The target is an acyl-CoA thioesterase from Sphingomonadaceae.

Target sequence: MNGHIFGGWILSQMDIAAGIAAGVRAKGPVATIAIDGMKFLRPILLGDLLSVYADVRRVGNTSLTIDVEVMVQRRGTMEEMVVTQGVFVFVAIGEDGRPRPVPKE

Starting nanobody, numbered sequentially along the chain: QVQLQESGGGLVQAGGSLRLSCKASGITVSNYIMTWYRQAPGKERELVALIYPSGATGTVDSVKGRFTISRDNVQNTVYLEMNNLKPEDTAVYYCNAEGPFEPVDYWGQGTQVTVSS

Predicted complex (target, then binder):
């Protein structure tokens, strides 16, 4: 390995974080239906301390739009920087996998 | 100006079939989450079926195996094929477009479906 983390791995971490945020807001299961605006701004290096932030941007009738940002703190420094960003869209589903509305309450 | 225009409703006997259409103008249906809702008198509006931009579809359990949602991108139209209709399916059916990335929420005027026993 050249010390870089593969983009697919960070995508799965972002999806997990966004899915938790969406699931909490939807008060139940969600599924990813779209990802947009992915920006790989800087490499993620071995030894980096990663932080993934997920914020609900919008709640629709059946969908939730989540902004996701990955920051790192480089090993041996106090420097923090944004390395990856993306927008994840989830839909609310029941335990049976069928569609349901996002609760308004 | 965005418009969703439902058609195809009517009176049908139990066990019968109907196909609802939702013709859109001002948007491209394949870029939106297109959803059918229904509302019976005295009840809250409920989700029935949806189709995502990817083409993947879903239905609620109460219409499983009886209703099918589909999309014709050339005609910019979403369909709801309703088979083996029951009196419980009687409602006004509404077409909805919800943007996955933009904060939009468009509704049609509705079409009445009445299923007699």
């Amino acid at each position: 390995m050249n010390g870089h983390i593969f983009g697919g791995w960070i995508l799965s971490q972002m999806d997990i974080a966004a899915g938790i945020a969406a699931g909490v807001r939807a008060k139940g299961p969600v599924a990813t239906i779209a990802i947009d605006g992915m920006k790989f701004l800087r490499p993620i290096l071995l030894g980096d301390l990663l932080s993934v932030y997920a914020d609900v941007r919008r709640v629709g009738n059946t969908s939730l739009t989540i902004d996701v940002e990955v920051m790192v703190q480089r090993r041996g420094t106090m420097e923090e920087m944004v390395v990856t960003q993306g927008v994840f869209v989830f839909v609310a589903i029941g335990e049976d996998g069928r569609p349901r509305p996002v609760p308004k309450e | 100006q965005v418009q969703l225009q439902e058609s195809g409703g009517g009176l049908v006997q139990a066990g019968g079939s109907l196909r609802l259409s939702c013709k859109a103008s001002g948007i491209t249906v394949s870029n939106y989450i297109m959803t059918w809702y229904r509302q019976a008198p005295g009840k809250e509006r409920e989700l029935v079926a949806l189709i995502y931009p990817s083409g993947a579809t879903g239905t609620v359990d109460s219409v499983k195996g009886r209703f099918t949602i589909s999309r014709d991108n050339v005609q910019n139209t979403v369909y709801l094929e309703m088979n083996n209709l029951k009196p419980e399916d009687t409602a006004v059916y509404y077409c909805n477009a919800e943007g996955p990335f933009e904060p939009v929420d468009y509704w049609g005027q509705g079409t009445q479906v009445t299923v007699s026993s």

All structures and binding effects described here are computed, and none has been measured.

The first step takes the starting nanobody as the reference and makes E98D/G99R in CDR3, a pair predicted to be strongly deleterious. In the reference, binder E98 lies against target G60 and N61 and hydrogen-bonds to the backbone of target N61, T62 and S63, as well as to the S63 side chain. Binder G99 makes a backbone hydrogen bond to target R58. The variant cannot be placed reliably on the target. Aspartate may fall short of the loop and arginine may disturb the glycine's backbone geometry, but the two effects cannot be separated.

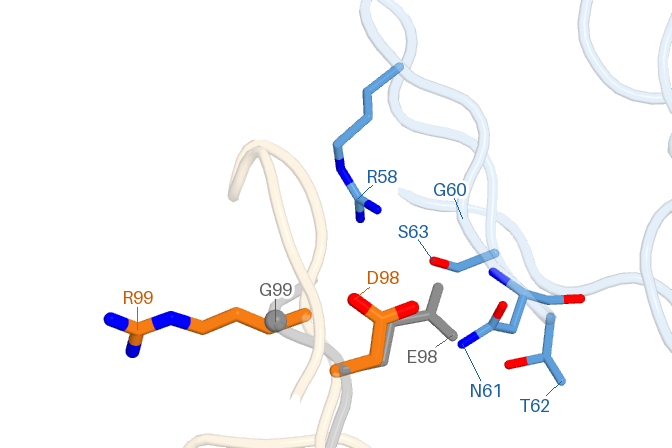
E98D/G99R overlaid on the reference pose near target R58 and G60 to S63, with old side chains in gray, new ones in orange and target residues in blue. Here and below, any dashes link polar atoms that lie close in one sampled model; only those that persist from model to model count as bonds in the text.

G58R in CDR2, together with F101P in CDR3, is also predicted to be strongly deleterious. Binder G58 only grazes target P99, whereas binder F101 covers target A34, I35, D36, V87 and V89, a largely hydrophobic strand surface. No dependable binding mode emerges for the variant. Proline is too small to cover that surface and restricts the backbone, which makes it the likelier cause, although the arginine may contribute.

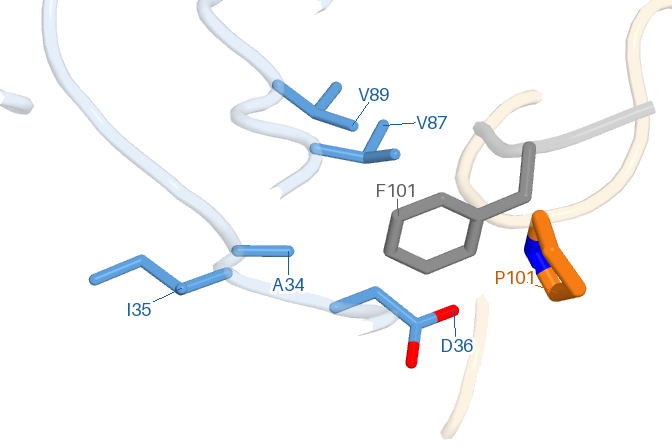
F101P with target A34, I35, D36, V87 and V89.

For E98H/G99Q, the predicted effect is severely deleterious, and the position of the nanobody becomes uncertain. Histidine replaces a carboxylate, which can accept hydrogen bonds from several directions, with a rigid and mostly neutral ring that seems poorly suited to the target's N61 to S63 backbone. Glutamine adds a side chain at the same time, where the binder's contact with target R58 uses only backbone.

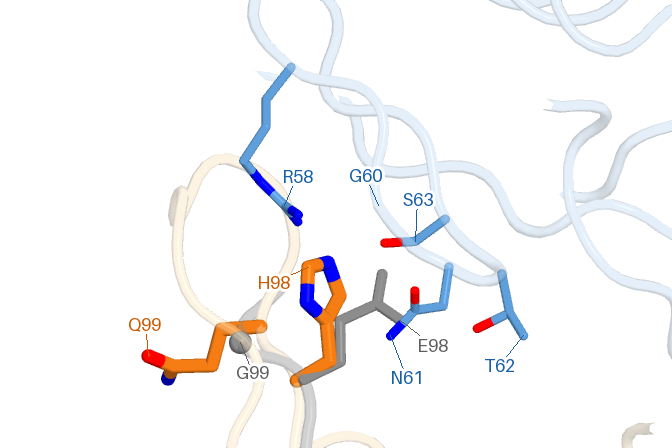
E98H/G99Q overlaid on the reference pose, with target R58 and G60 to S63.

The next step combines Y52T in CDR2 with F101P and is predicted to be highly deleterious. Binder Y52 rests against target I33 and V91, and the much shorter threonine is unlikely to span them. With F101 also replaced, the binder gives up both aromatic rings that face the hydrophobic strands, and no clear complex is found. F101P has already appeared in an equally poor variant, so this says little about Y52 itself.

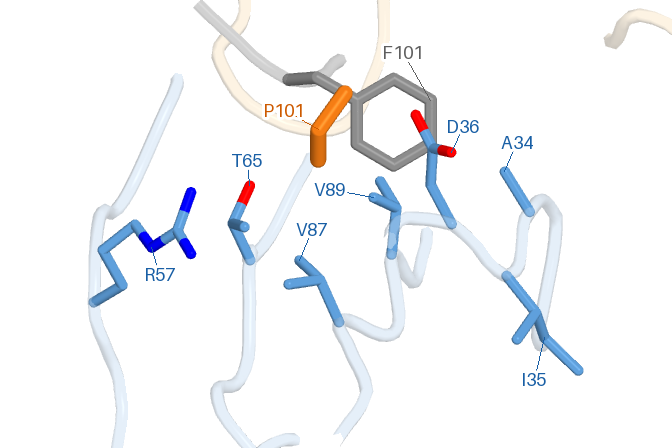
F101P with target A34 to D36, R57, T65, V87 and V89.

L50S/P100D is predicted to be strongly deleterious. Binder L50, in CDR2, contacts target T62 and P99, while binder P100, in CDR3, sits against target V89 and makes a backbone hydrogen bond to target T65. The variant has no reliable placement. Serine removes most of a nonpolar side chain, and aspartate brings a charge beside a valine, where shedding its water would be costly. Either could account for the result.

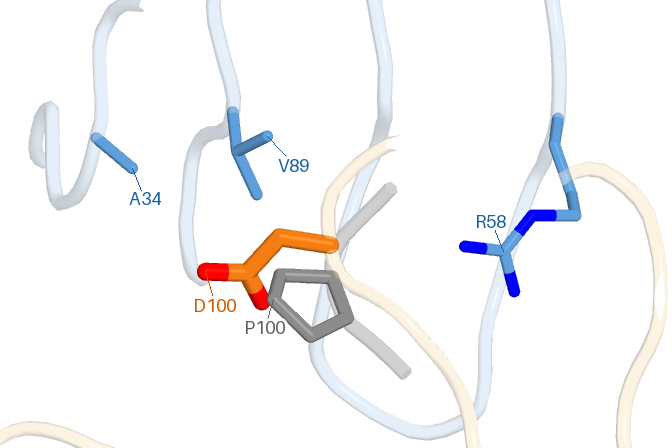
P100D with target A34, R58 and V89.

Pairing I33L in CDR1 with F101R is predicted to be severely deleterious, with no convincing pose. Binder I33 touches the target residue that happens to share its name, I33, and leucine keeps the size and nonpolar character while moving the branch. Arginine is the more drastic substitution. It could in principle pair with target D36, but it probably suits the surrounding A34, I35, V87 and V89 much less well than phenylalanine does.

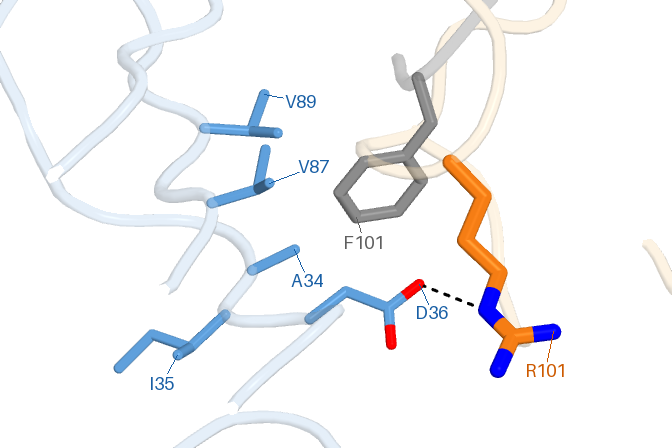
F101R with target A34, I35, D36, V87 and V89.

The prediction for Y52L/E98Q is strongly deleterious, and the binding mode is left unresolved. Leucine offers target I33 and V91 a hydrophobic partner, though without the broad face of tyrosine. Glutamine has the length of glutamate but loses the charge and turns an accepting oxygen into a donor group, which may mismatch the target's N61 to S63 backbone. Neither substitution is tested separately here.

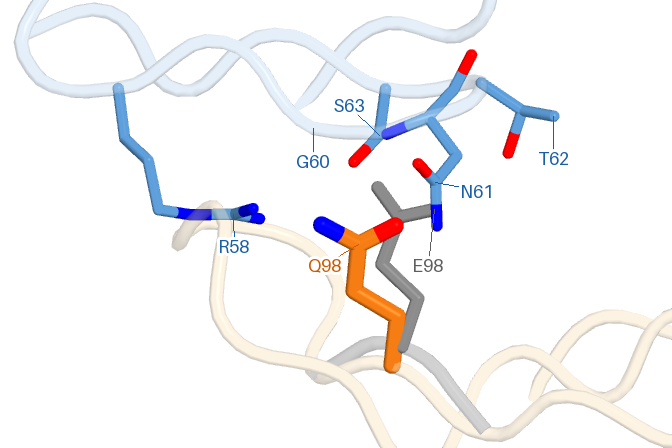
E98Q overlaid on the reference pose, with target R58 and G60 to S63.

E98T, made alone, is predicted to be highly deleterious. The glutamate's hydrogen bonds to target N61, T62 and S63 give way to a complex that cannot be modelled with confidence. Threonine is short, branched and neutral, and its hydroxyl presumably cannot replace a carboxylate held out on a longer arm. This step shows that a substitution at binder position 98 is enough to upset the predicted interface.

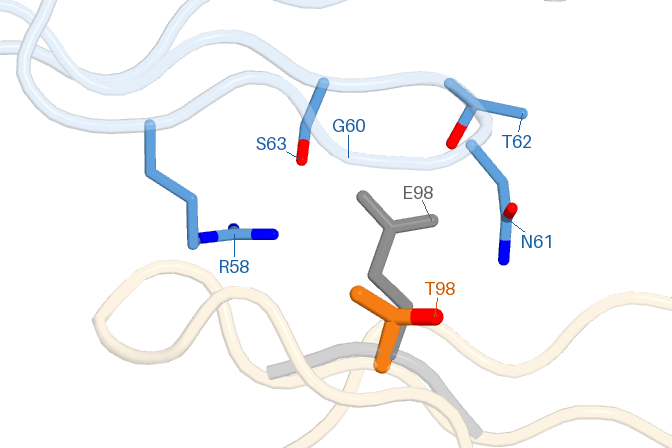
E98T overlaid on the reference pose, with target R58 and G60 to S63.

Another single substitution, G99Y, is predicted to be strongly deleterious and yields no trustworthy pose. Binder G99 bonds to target R58 through its backbone, which tyrosine could in principle also do. The likely problem is the shape of CDR3: glycine permits backbone angles that other residues resist, and this one lies between E98 and the P100 and F101 contacts.

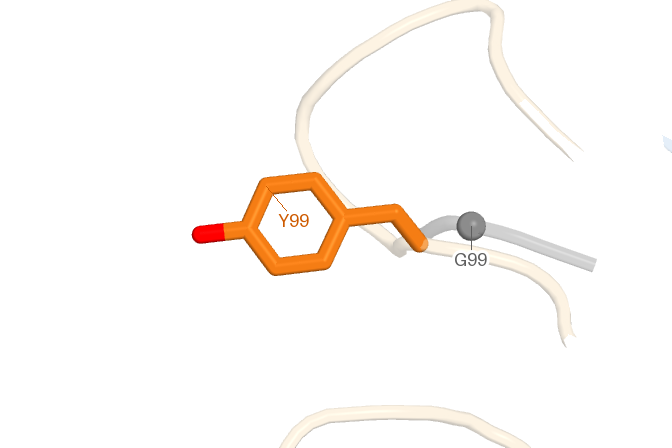
G99Y, with no target residue near enough to be drawn.

With E98K, the predicted effect is severely deleterious, and the nanobody again finds no settled position. Lysine is long enough to reach target N61 to S63, but it donates hydrogen bonds where glutamate accepts them, and it brings a positive charge near target R58. Length without the matching chemistry appears to be insufficient.

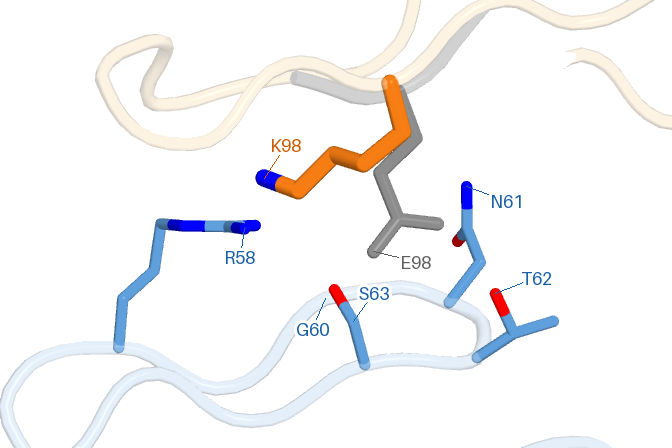
E98K overlaid on the reference pose, with target R58 and G60 to S63.

P100T is predicted to be beneficial. Like the proline, binder T100 touches target V89 and makes a backbone hydrogen bond to target T65, and it adds a backbone hydrogen bond to target R58. Opening the proline ring frees the backbone and restores its NH, which plausibly lets CDR3 fit the target strand more closely. Unlike the aspartate tried earlier, threonine is uncharged and offers the valine a methyl group. The P100T variant becomes the reference.

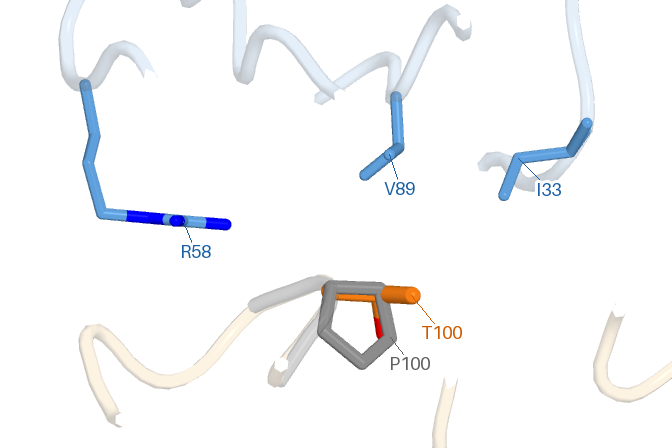
P100T with target I33, R58 and V89.

On this new reference, G58I/G99R is predicted to be strongly deleterious. Binder G58 has only a glancing contact with target P99, and binder G99 holds the backbone bond to target R58. The variant cannot be placed with any assurance. A branched isoleucine may crowd the target loop around P99, but the earlier G99Y result suggests that losing G99 could be enough by itself.

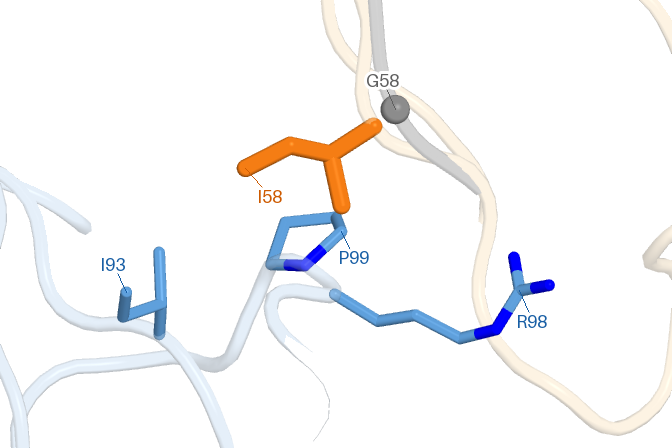
G58I overlaid on the reference pose, with target I93, R98 and P99.

L50I/P103D, spanning CDR2 and CDR3, is predicted to be beneficial. Binder I50 keeps the leucine's contacts with target T62 and P99. Binder P103 only brushed target R58, whereas D103 lies against it, and binder E98 gains a salt bridge to that same arginine. Extra negative charge near target R58, or a loop relaxed by the loss of proline, could explain the gain. The contact changes point toward P103D, but neither substitution is isolated. Both are carried forward with T100 as the reference.

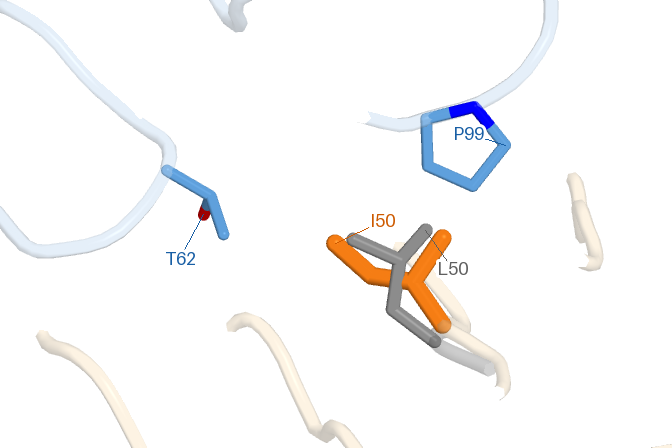
L50I with target T62 and P99.

G99N is predicted to be highly deleterious. Binder N99 retains the backbone hydrogen bond to target R58, yet binder F101, two positions along, loses contact with target A34 and I35. The cost therefore seems to travel through the loop. Even a modest side chain at position 99 may reshape CDR3 enough to draw the phenylalanine off part of its patch.

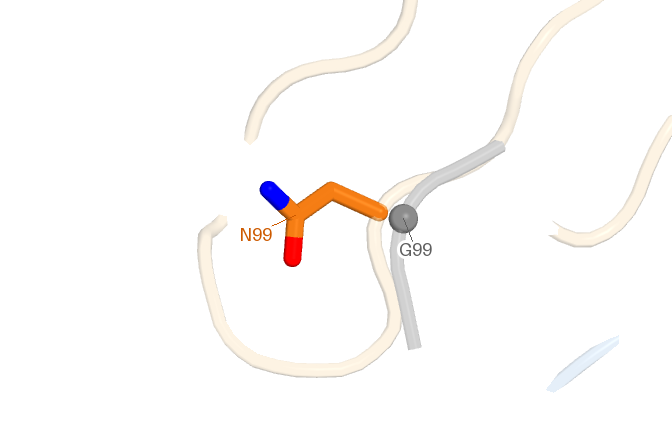
G99N, with no target residue close enough to appear.

T100P, which restores the original proline, is predicted to be deleterious, though less so than G99N. Binder T100 has backbone hydrogen bonds to target R58 and T65, and the proline makes neither. It keeps the contact with target V89 and now touches target I33 and A34, while binder F101 loses target I35. The new nonpolar contacts apparently do not repay these losses. Threonine is thus favored over proline in both backgrounds, and it stays.

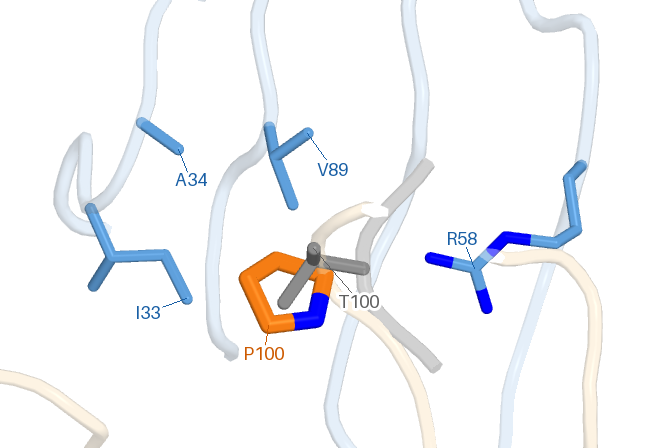
T100P with target I33, A34, R58 and V89.

For G58S/F101G, the prediction is strongly deleterious, with no credible placement on the target. Serine is a small addition at the binder's marginal contact with target P99. Glycine at 101, however, removes the entire side chain covering target A34 to D36, V87 and V89. That loss is the more plausible cause, although binder G58 has never been replaced alone and its share remains unknown.

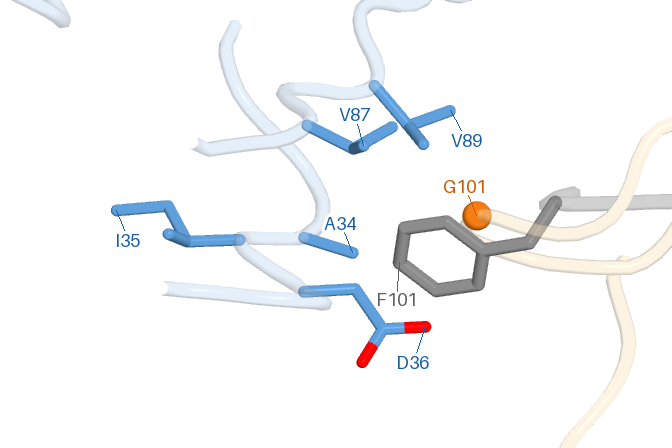
F101G with target A34, I35, D36, V87 and V89.

P53L in CDR2, combined with G99Y, is predicted to be severely deleterious. Binder position 53 makes no consistent contact with the target as either proline or leucine. Binder Y99 keeps the backbone bond to target R58, but binder F101 parts from target A34 and I35, just as it does with G99N. The repeated pattern supports the inference that G99 helps position F101, without excluding an indirect effect of P53L.

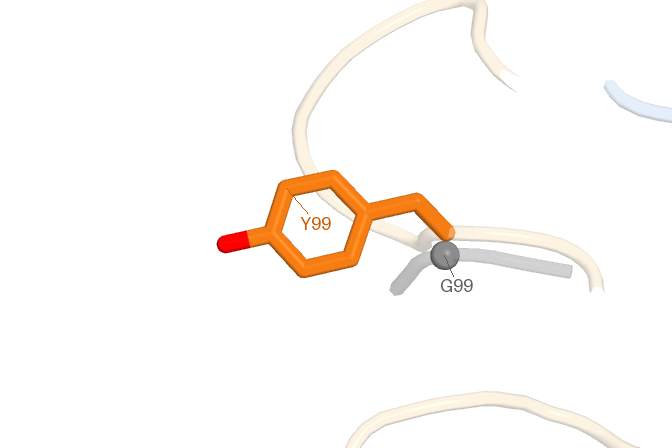
G99Y, shown with no target residue in drawing range.

E98N is predicted to be strongly deleterious. In the current reference, binder E98 forms a salt bridge with target R58, lies against target G60 and N61, and hydrogen-bonds to the N61 to S63 backbone and the T62 and S63 side chains. With asparagine, no reliable complex is obtained. It is both shorter and neutral, so it probably lacks the reach for this network as well as the charge for the salt bridge.

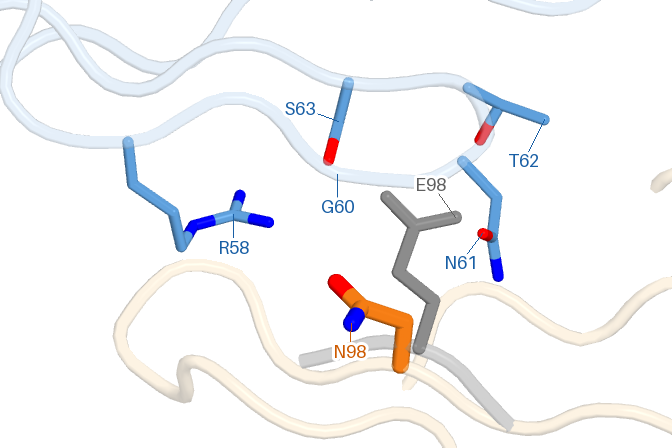
E98N overlaid on the reference pose, with target R58 and G60 to S63.

The best design overall carries L50I/P100T/P103D. It is predicted to be a large improvement on the starting nanobody, and its interface is modelled with moderate confidence.

Final sequence: QVQLQESGGGLVQAGGSLRLSCKASGITVSNYIMTWYRQAPGKERELVAIIYPSGATGTVDSVKGRFTISRDNVQNTVYLEMNNLKPEDTAVYYCNAEGTFEDVDYWGQGTQVTVSS

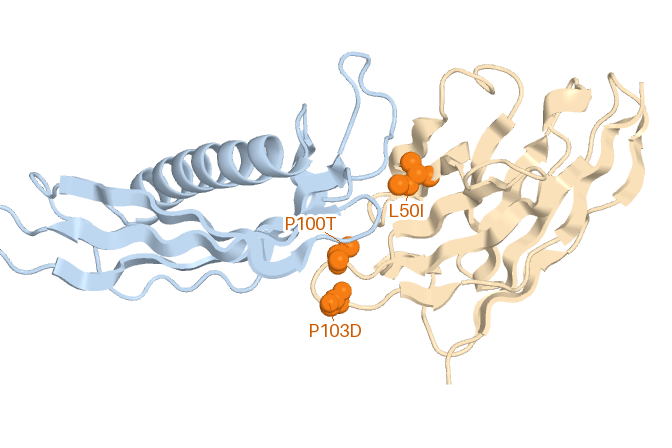
The whole final complex, with the target in pale blue, the binder in pale orange and side chains that differ from the start as orange spheres.

The predictions favor a binder whose CDR3 joins a polar anchor to a hydrophobic one. Glutamate at binder position 98 supplies the length and negative charge to engage target R58 and N61 to S63. Phenylalanine at 101 covers target A34 to D36, V87 and V89, although it was only ever replaced alongside another substitution. Between them, the predictions favor glycine at 99, probably for loop shape, and threonine at 100, with backbone bonds to target R58 and T65. Aspartate at 103, beside target R58, is favored in combination with isoleucine at 50, against target T62 and P99.

Binder I33 and Y52 provide further nonpolar cover for target I33 and V91, though their individual importance is unresolved. The modelled contacts of binder L47 with target P99 and R100, T59 and D61 with target R98, and D105 with target N61 are untested. The changes to avoid, on these predictions, are shortening, neutralizing or reversing the charge of E98, adding a side chain at 99, returning to proline at 100, and probably putting a small or charged residue at 101.